The target was adrenal ferredoxin.

Target sequence: SSSEDKITVHFINRDGEKLTAKGKIGDSLLDVVVENNLDIDGFGACEGTLACSTCHLIFEDHVYEKLDVITDEENDMLDLAYGLTDRSRLGCQICLSKWMDNMTVRVPEAVADARQSVDVGKNS

Starting minibinder sequence: NEAERRLRRIIEIILAILRIILERRYGPEEAERLYNRYRARLYRARDERRLFIIARNILRQIFQ

Co-folded model of the target and the binder:
Amino acid sequence: SSSEDKITVHFINRDGEKLTAKGKIGDSLLDVVVENNLDIDGFGACEGTLACSTCHLIFEDHVYEKLDVITDEENDMLDLAYGLTDRSRLGCQICLSKWMDNMTVRVPEAVADARQSVDVGKNS
Amino acid sequence: NEAERRLRRIIEIILAILRIILERRYGPEEAERLYNRYRARLYRARDERRLFIIARNILRQIFQ
């Protein structure tokens, strides 16, 4: 049957557009974005290797509280994320579970991976 | 100037508290290692908003 263990996730893009996608249990949120070709500019530049923060997503409070414990490696990269909030995680580290079905995640404002964007004068 | 001095002052207060917490939960070598890690993370904050977010994440990690 085609009733695989898939769940639905809603991504609110930077312009407010709602992008709805399905992903398999066990896939990361990065996998969902890539496999569904979601139009989120610059998302997942390091392909989940924790070398960037471009898979930064903002979660609803009730979802955030139930996410698996964040690792030191994720925290180190997340600390550098543009638009950091108290409900932020890196999507490449969040793997889908059944309870996440129909959750909404928000893409932070204009996030640029330092390796992808030429930072021509923004410092301090 | 005053904003930067206030930020550093808050960071040092947080670190003093963290040292106590870490020394009570971990052995001395592990507590020192974690302290140095968390100090580096807290000093990444360029304003109070980011500082408190990082501090909260540290506490969640310790008390998870």
């Amino acid at each position: 049957s085609s009733s695989e263990d898939k769940i639905t996730v809603h991504f609110i893009n930077r312009d407010g557009e709602k992008l709805t996608a399905k992903g398999k249990i066990g896939d990361s949120l990065l996998d969902v974005v890539v496999e569904n070709n979601l139009d989120i500019d610059g998302f997942g530049a390091c392909e989940g290797t924790l070398a960037c923060s471009t898979c930064h997503l903002i979660f609803e409070d009730h979802v955030y509280e139930k996410l698996d414990v964040i690792t030191d490696e994720e925290n180190d990269m997340l600390d550098l994320a543009y638009g950091l909030t108290d409900r932020s995680r890196l999507g490449c580290q969040i793997c889908l579970s059944k309870w996440m079905d129909n959750m909404t995640v928000r893409v932070p404002e204009a996030v640029a991976d330092a390796r992808q964007s030429v930072d021509v004068g923004k410092n301090s | 100037n005053e904003a930067e001095r206030r930020l550093r002052r808050i960071i040092e207060i947080i670190l003093a508290i963290l040292r106590i917490i870490l020394e009570r939960r971990y052995g001395p070598e592990e507590a020192e290692r974690l302290y140095n890690r968390y100090r580096a993370r807290l000093y990444r904050a360029r304003d109070e908003r980011r500082l408190f977010i990082i501090a909260r994440n540290i506490l969640r990690q310790i008390f998870q």

Every structure and every effect on binding described here came from computation, not from experiment.

## Candidate 1: R46Q

Predicted binding to the target was essentially unchanged after R46Q. The mutation replaced a positively charged arginine in a binder loop with neutral glutamine. Neither version could be placed reliably on the target, so there were no contacts to compare, and the starting design remained the incumbent.

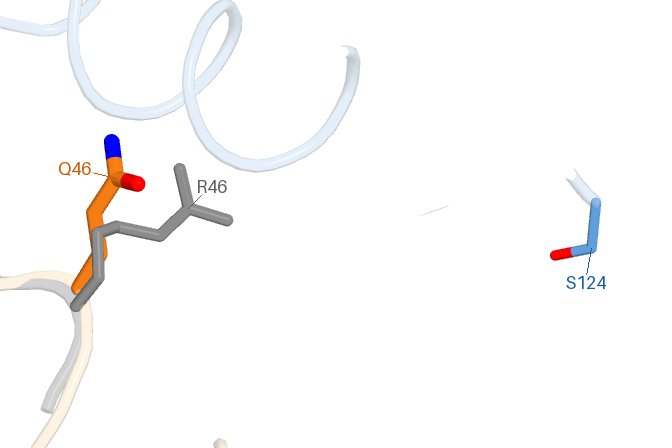
R46Q near target Ser124, with the old side chain in gray, the new one in orange and the target in blue. Throughout, dashed lines are the polar contacts of just the one model drawn; the text goes by what most predictions agree on, which may be fewer bonds.

## Candidate 2: R46K

According to the prediction, the R46K variant bound about as well as the incumbent. Lysine preserved the loop's positive charge, but the binding mode remained undefined, and the mutation was set aside.

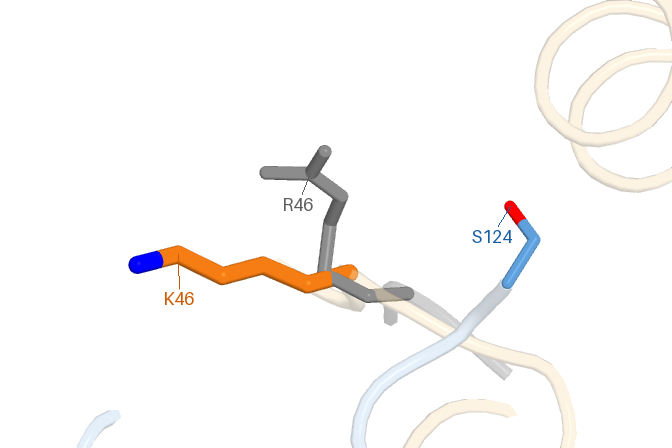
R46K shown with target Ser124.

## Candidate 3: R60H

The model suggested that R60H hindered recognition of the target. It exchanged a long cation in the binder's third helix for a shorter, mostly neutral ring. With both structures uncertain, no particular contact could account for the decline, and Arg60 was retained.

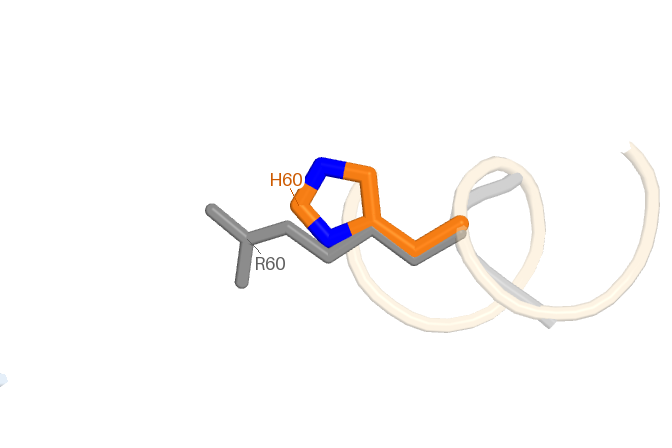
R60H, with the old binder laid onto the new pose and no target residue close enough to be drawn.

## Candidate 4: R50H

R50H, also in the third helix, was predicted to enhance affinity. A defined complex now emerged, in which binder His50 formed a hydrogen bond to the backbone of target Asp79. The compact imidazole may have fitted close to the target's main chain more readily than a long, flexible arginine. This candidate became the incumbent.

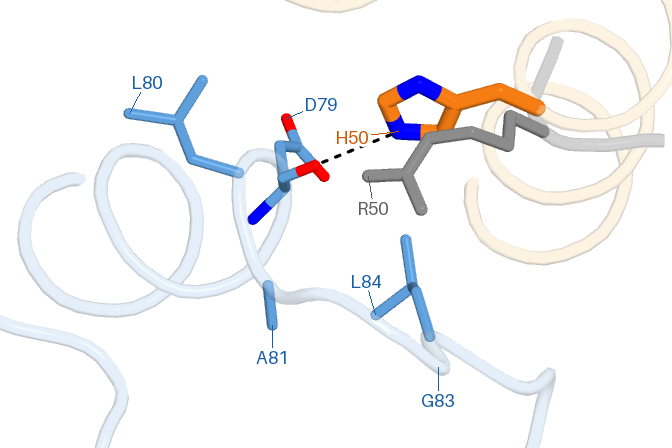
R50H among target Asp79, Leu80, Ala81, Gly83 and Leu84.

## Candidate 5: R46Q

Computed binding fell sharply when R46Q was made in the new incumbent. Binder Arg46 had only grazed target Leu80, Ala81 and Tyr82, yet with glutamine the complex lost its definition, and the mutation was discarded. Such light contact did not explain so large an effect. The same mutation had seemed harmless earlier, perhaps because there had been no settled interface to disturb.

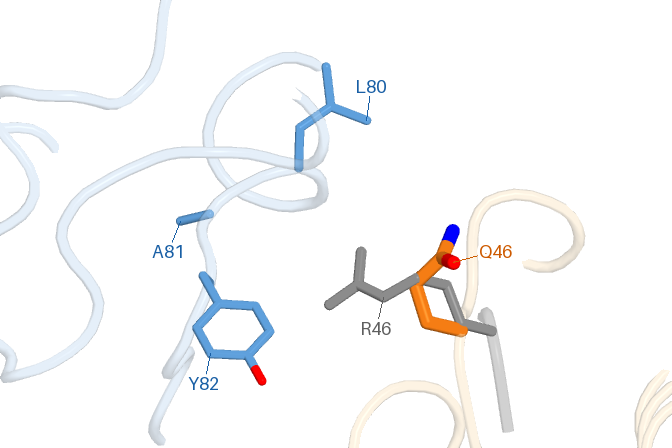
R46Q beside target Leu80, Ala81 and Tyr82.

## Candidate 6: R46Y

The R46Y variant was predicted to bind less well than the incumbent. An aromatic ring might have been expected to suit target Leu80, Ala81 and Tyr82, but arginine's faint contacts with them gave way to an uncertain placement. Arg46 stayed, its charge or reach possibly mattering once the binder was docked.

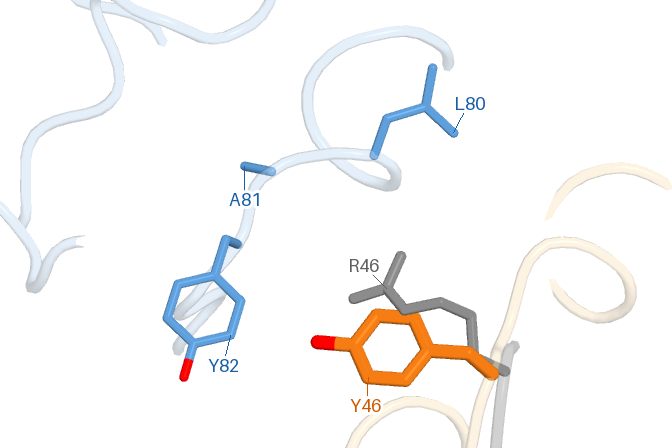
R46Y with target Leu80, Ala81 and Tyr82.

## Candidate 7: N57S

In the model, N57S enhanced recognition of the target. Asn57, in the binder's third helix, had brushed target Leu84, Thr85 and Asp86, whereas serine made no persistent contact. No new bond at this position explained the gain; the smaller side chain may simply have let the helix settle against that target loop. The candidate, carrying His50 and Ser57, became the incumbent.

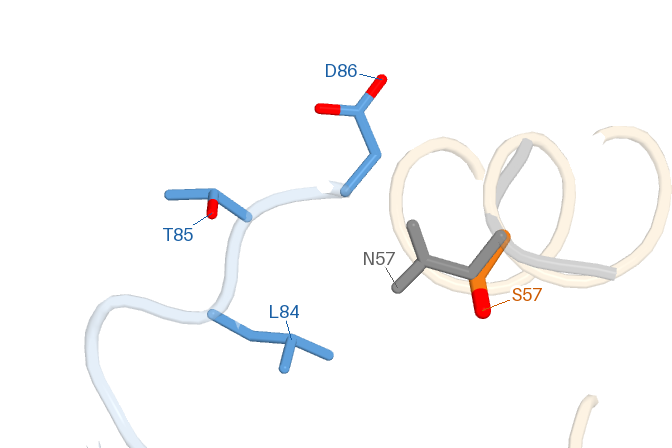
N57S opposite target Leu84, Thr85 and Asp86.

## Candidate 8: R44S

R44S caused a large reduction in predicted affinity. From the binder's second helix, Arg44 had rested against target Asp76 and formed a salt bridge with it. Serine had neither the length nor the charge to do the same, which probably explained why the binder could no longer be positioned with confidence. The incumbent stood.

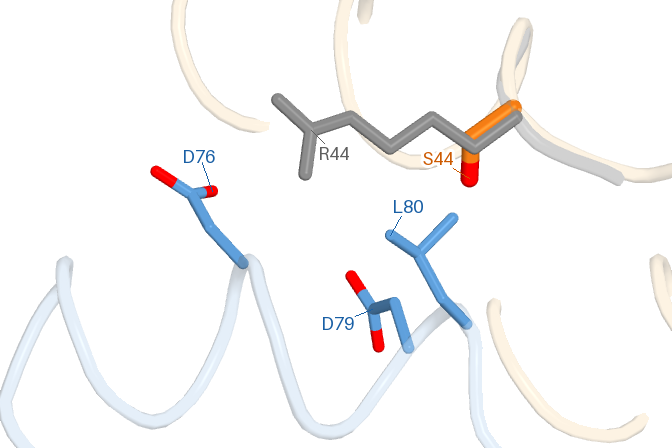
R44S laid onto the earlier design's pose, with target Asp76, Asp79 and Leu80.

## Candidate 9: I54V

Modelled binding was reduced after I54V. Both isoleucine and valine at this position in the binder's third helix made only glancing contact with target Asp79 and Leu84, so the contacts offered no clear explanation. Valine, one carbon smaller, may have filled the space less completely or supported the helix less well. Ile54 was kept.

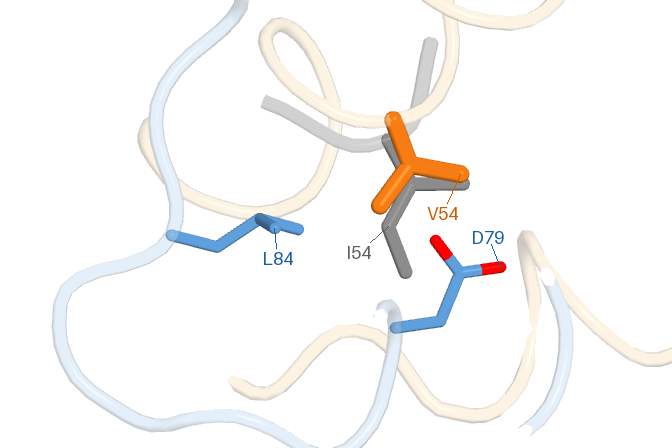
I54V near target Asp79 and Leu84.

## Candidate 10: R41G

According to the prediction, the R41G variant bound far more weakly than the incumbent. Arg41, in the binder's second helix, had made a hydrogen bond to target Asn75 and a salt bridge to target Asp79. Glycine removed the side chain altogether, and no dependable complex remained. Lost charge pairing was a likely cause, although glycine also tends to destabilize helices. The mutation was dropped.

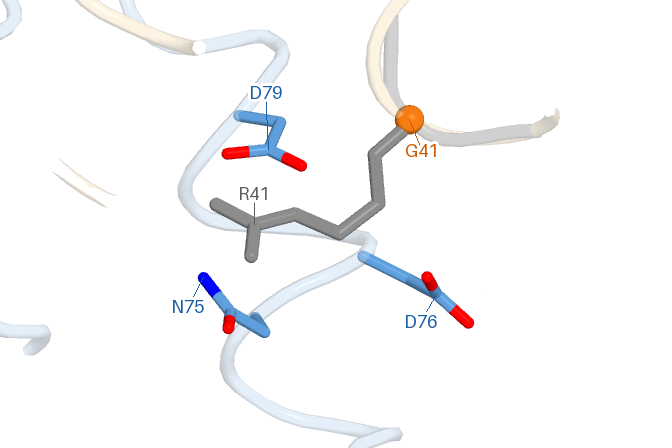
R41G laid onto the earlier design's pose, with target Asn75, Asp76 and Asp79.

## Candidate 11: R44H

The model indicated that R44H impaired recognition. Binder His44 lay against target Leu80, but arginine's packing and salt bridge with target Asp76 were gone. The ring's nonpolar contact may have provided partial compensation, since the penalty was smaller than with serine. It was evidently no substitute for a charge that reached the carboxylate, and Arg44 remained.

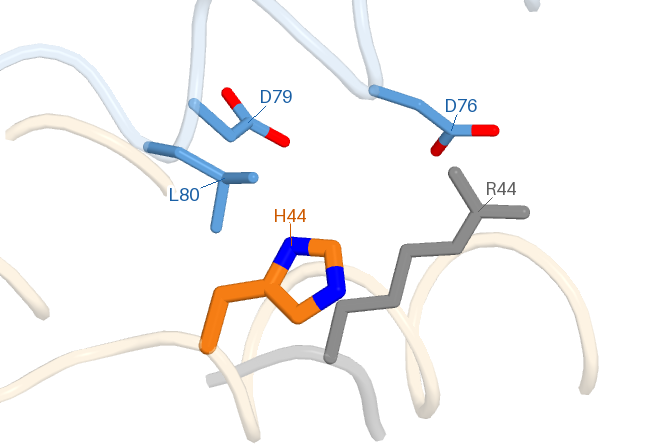
R44H facing target Asp76, Asp79 and Leu80.

## Candidate 12: R37Y

R37Y produced a large increase in predicted affinity. Arg37, in the binder's second helix, had formed salt bridges with target Asp72 and Asp76, while lying against Asp72 and hydrogen-bonding to its backbone. Tyrosine gave up the salt bridges but preserved the backbone bond, packed against both aspartates and added a hydrogen bond to Asp76. A rigid ring with a polar tip apparently suited this acidic site better than a flexible cation.

The interface also adjusted elsewhere. Binder Arg46 gained a hydrogen bond to the backbone of target Ala81, and binder Arg60 gained one to target Tyr64 while losing a salt bridge to target Asp61. Binder Gln61 switched its hydrogen bond from target Asn75 to Asp72, and binder Arg41 lost its own to Asn75. The benefit may therefore have been spread across the interface. This candidate became the incumbent, with Tyr37 joining His50 and Ser57.

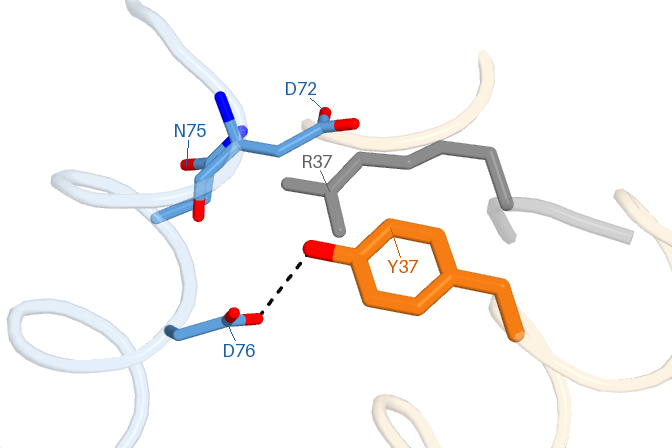
R37Y with target Asp72, Asn75 and Asp76.

## Candidate 13: R49V

Predicted binding was greatly reduced after R49V. Arg49, in the binder's third helix, had hydrogen-bonded to the backbone of target Leu84, whereas short, nonpolar valine maintained no contact. The binder also shifted on the target, and its Arg60 lost a salt bridge to target Asp86. The backbone bond thus seemed to help hold the whole helix in register, and Arg49 was retained.

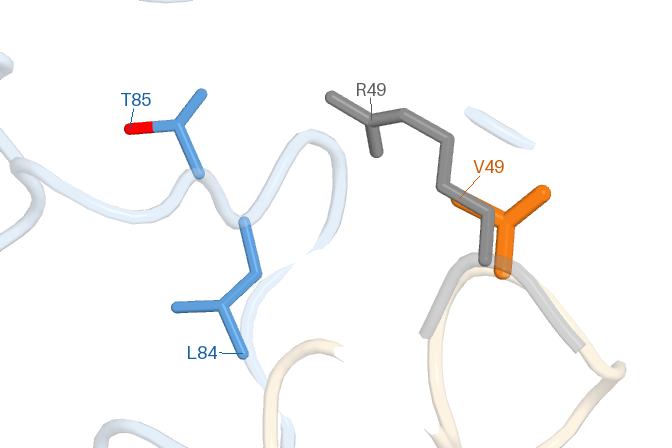
R49V beside target Leu84 and Thr85.

## Candidate 14: Y37F

The Y37F variant was computed to bind far worse than the incumbent. Binder Tyr37 had combined packing with hydrogen bonds to target Asp76 and the backbone of Asp72. Phenylalanine lacked only the hydroxyl, yet the binding mode became uncertain. The ring alone therefore appeared insufficient, presumably because it covered polar groups without offering them a partner, as both arginine and tyrosine had done. Tyr37 stayed.

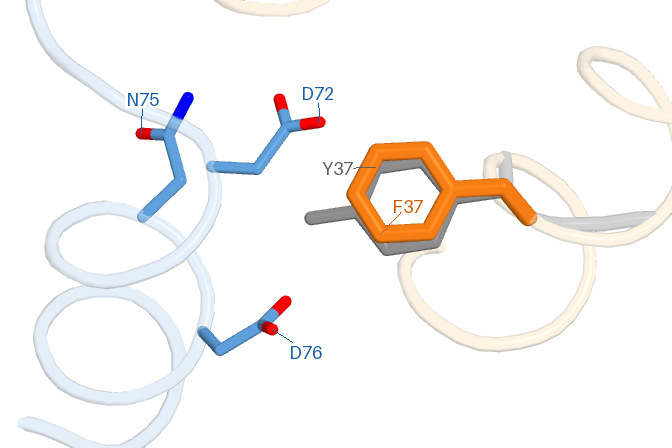
Y37F laid onto the earlier design's pose, with target Asp72, Asn75 and Asp76.

## Candidate 15: R44Q

The model suggested that R44Q severely hindered recognition. In this incumbent, binder Arg44 lay across target Asp76, Asp79 and Leu80, forming salt bridges with both aspartates. Glutamine could donate hydrogen bonds but was shorter and uncharged, and it yielded no reliable arrangement. Together with serine and histidine, it pointed to a need for a long cation here. The incumbent was unchanged.

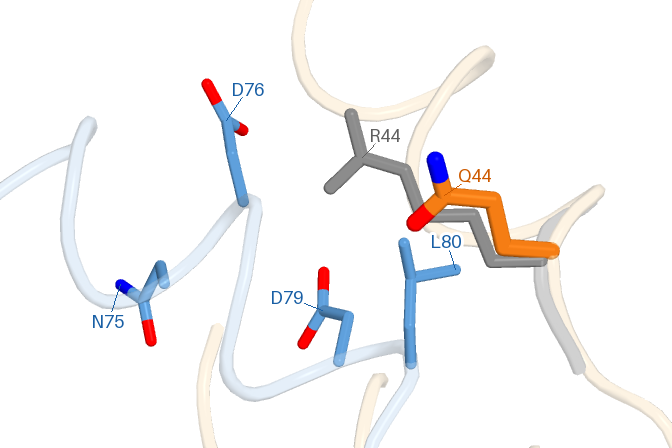
R44Q laid onto the earlier design's pose, with target Asn75, Asp76, Asp79 and Leu80.

## Candidate 16: I54N

I54N was a strongly affinity-reducing mutation in the prediction. Binder Ile54 by now sat against target Asp79, and with asparagine the docking became ambiguous. Although its neighbor was acidic, this position seemed to need nonpolar bulk: valine had trimmed that bulk at some cost, and asparagine, polar and a poor helix former, cost more. The mutation was not adopted.

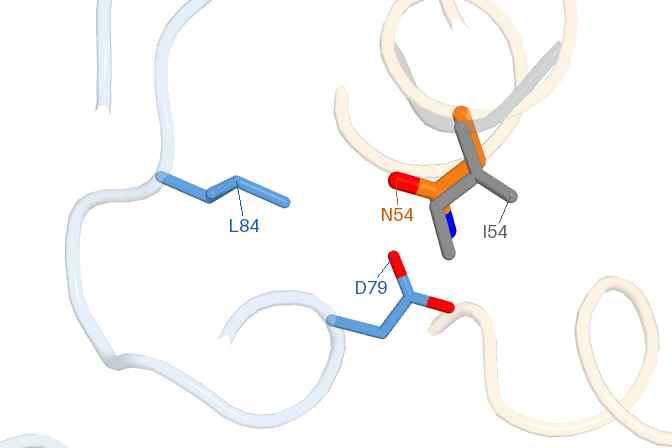
I54N laid onto the earlier design's pose, with target Asp79 and Leu84.

## Candidate 17: R60Q

Computed binding dropped steeply after R60Q. Binder Arg60 had joined a hydrogen bond to target Tyr64 with a salt bridge to target Asp86, and without it the complex was poorly defined. Glutamine, like histidine earlier, probably lacked the necessary reach and charge. Arg60 was kept.

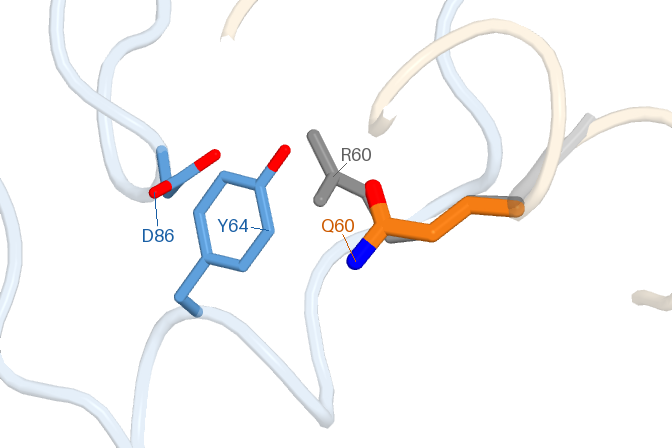
R60Q laid onto the earlier design's pose, with target Tyr64 and Asp86.

## The resulting design and the target's preferences

The best design was candidate 12, which combined R50H, N57S and R37Y. It had a confidently modelled interface and was predicted to bind far better than the starting design.

Final sequence: NEAERRLRRIIEIILAILRIILERRYGPEEAERLYNYYRARLYRARDERHLFIIARSILRQIFQ

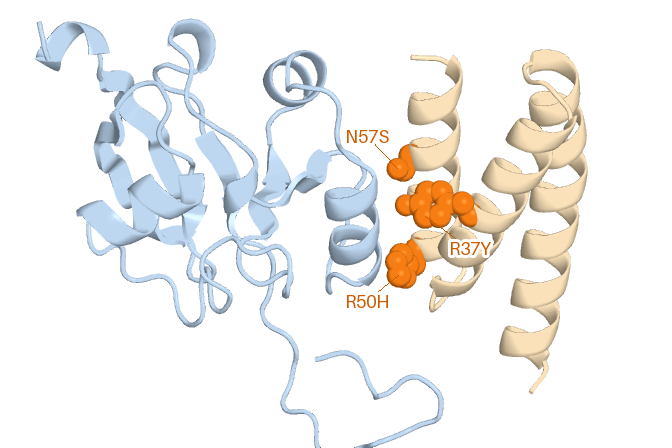
The final complex, with the target in pale blue, the binder in pale orange and the side chains that differ from the start as orange spheres.

Against the target's acidic helix, the predictions favored long cations at binder positions 41 and 44, where Arg41 paired with Asp79 and Arg44 with Asp76 and Asp79. At binder position 37, facing Asp72 and Asp76, they preferred tyrosine's combination of ring and hydroxyl to either arginine or phenylalanine.

Main-chain recognition also carried the modelled interface: binder Arg46, Arg49 and His50 hydrogen-bonded to the backbone of target Ala81, Leu84 and Asp79, respectively. Further along the third helix, the predictions favored nonpolar isoleucine at 54, a small serine at 57 and arginine at 60, reaching target Tyr64 and Asp86. Other binder contacts went untested: Ile53 against target Leu84 and Thr85, Arg56 paired with Asp86, Gln61 bonded to Asp72, and Gln64 against Val69.

The predictions argued against removing the hydroxyl of binder Tyr37, shrinking Ile54 or making it polar, and putting neutral residues in place of arginine at 41, 44, 46, 49 or 60. Yet they favored replacing arginine at 37 and 50, so positive charge appeared useful on this acidic surface only where the side chain also fitted its site.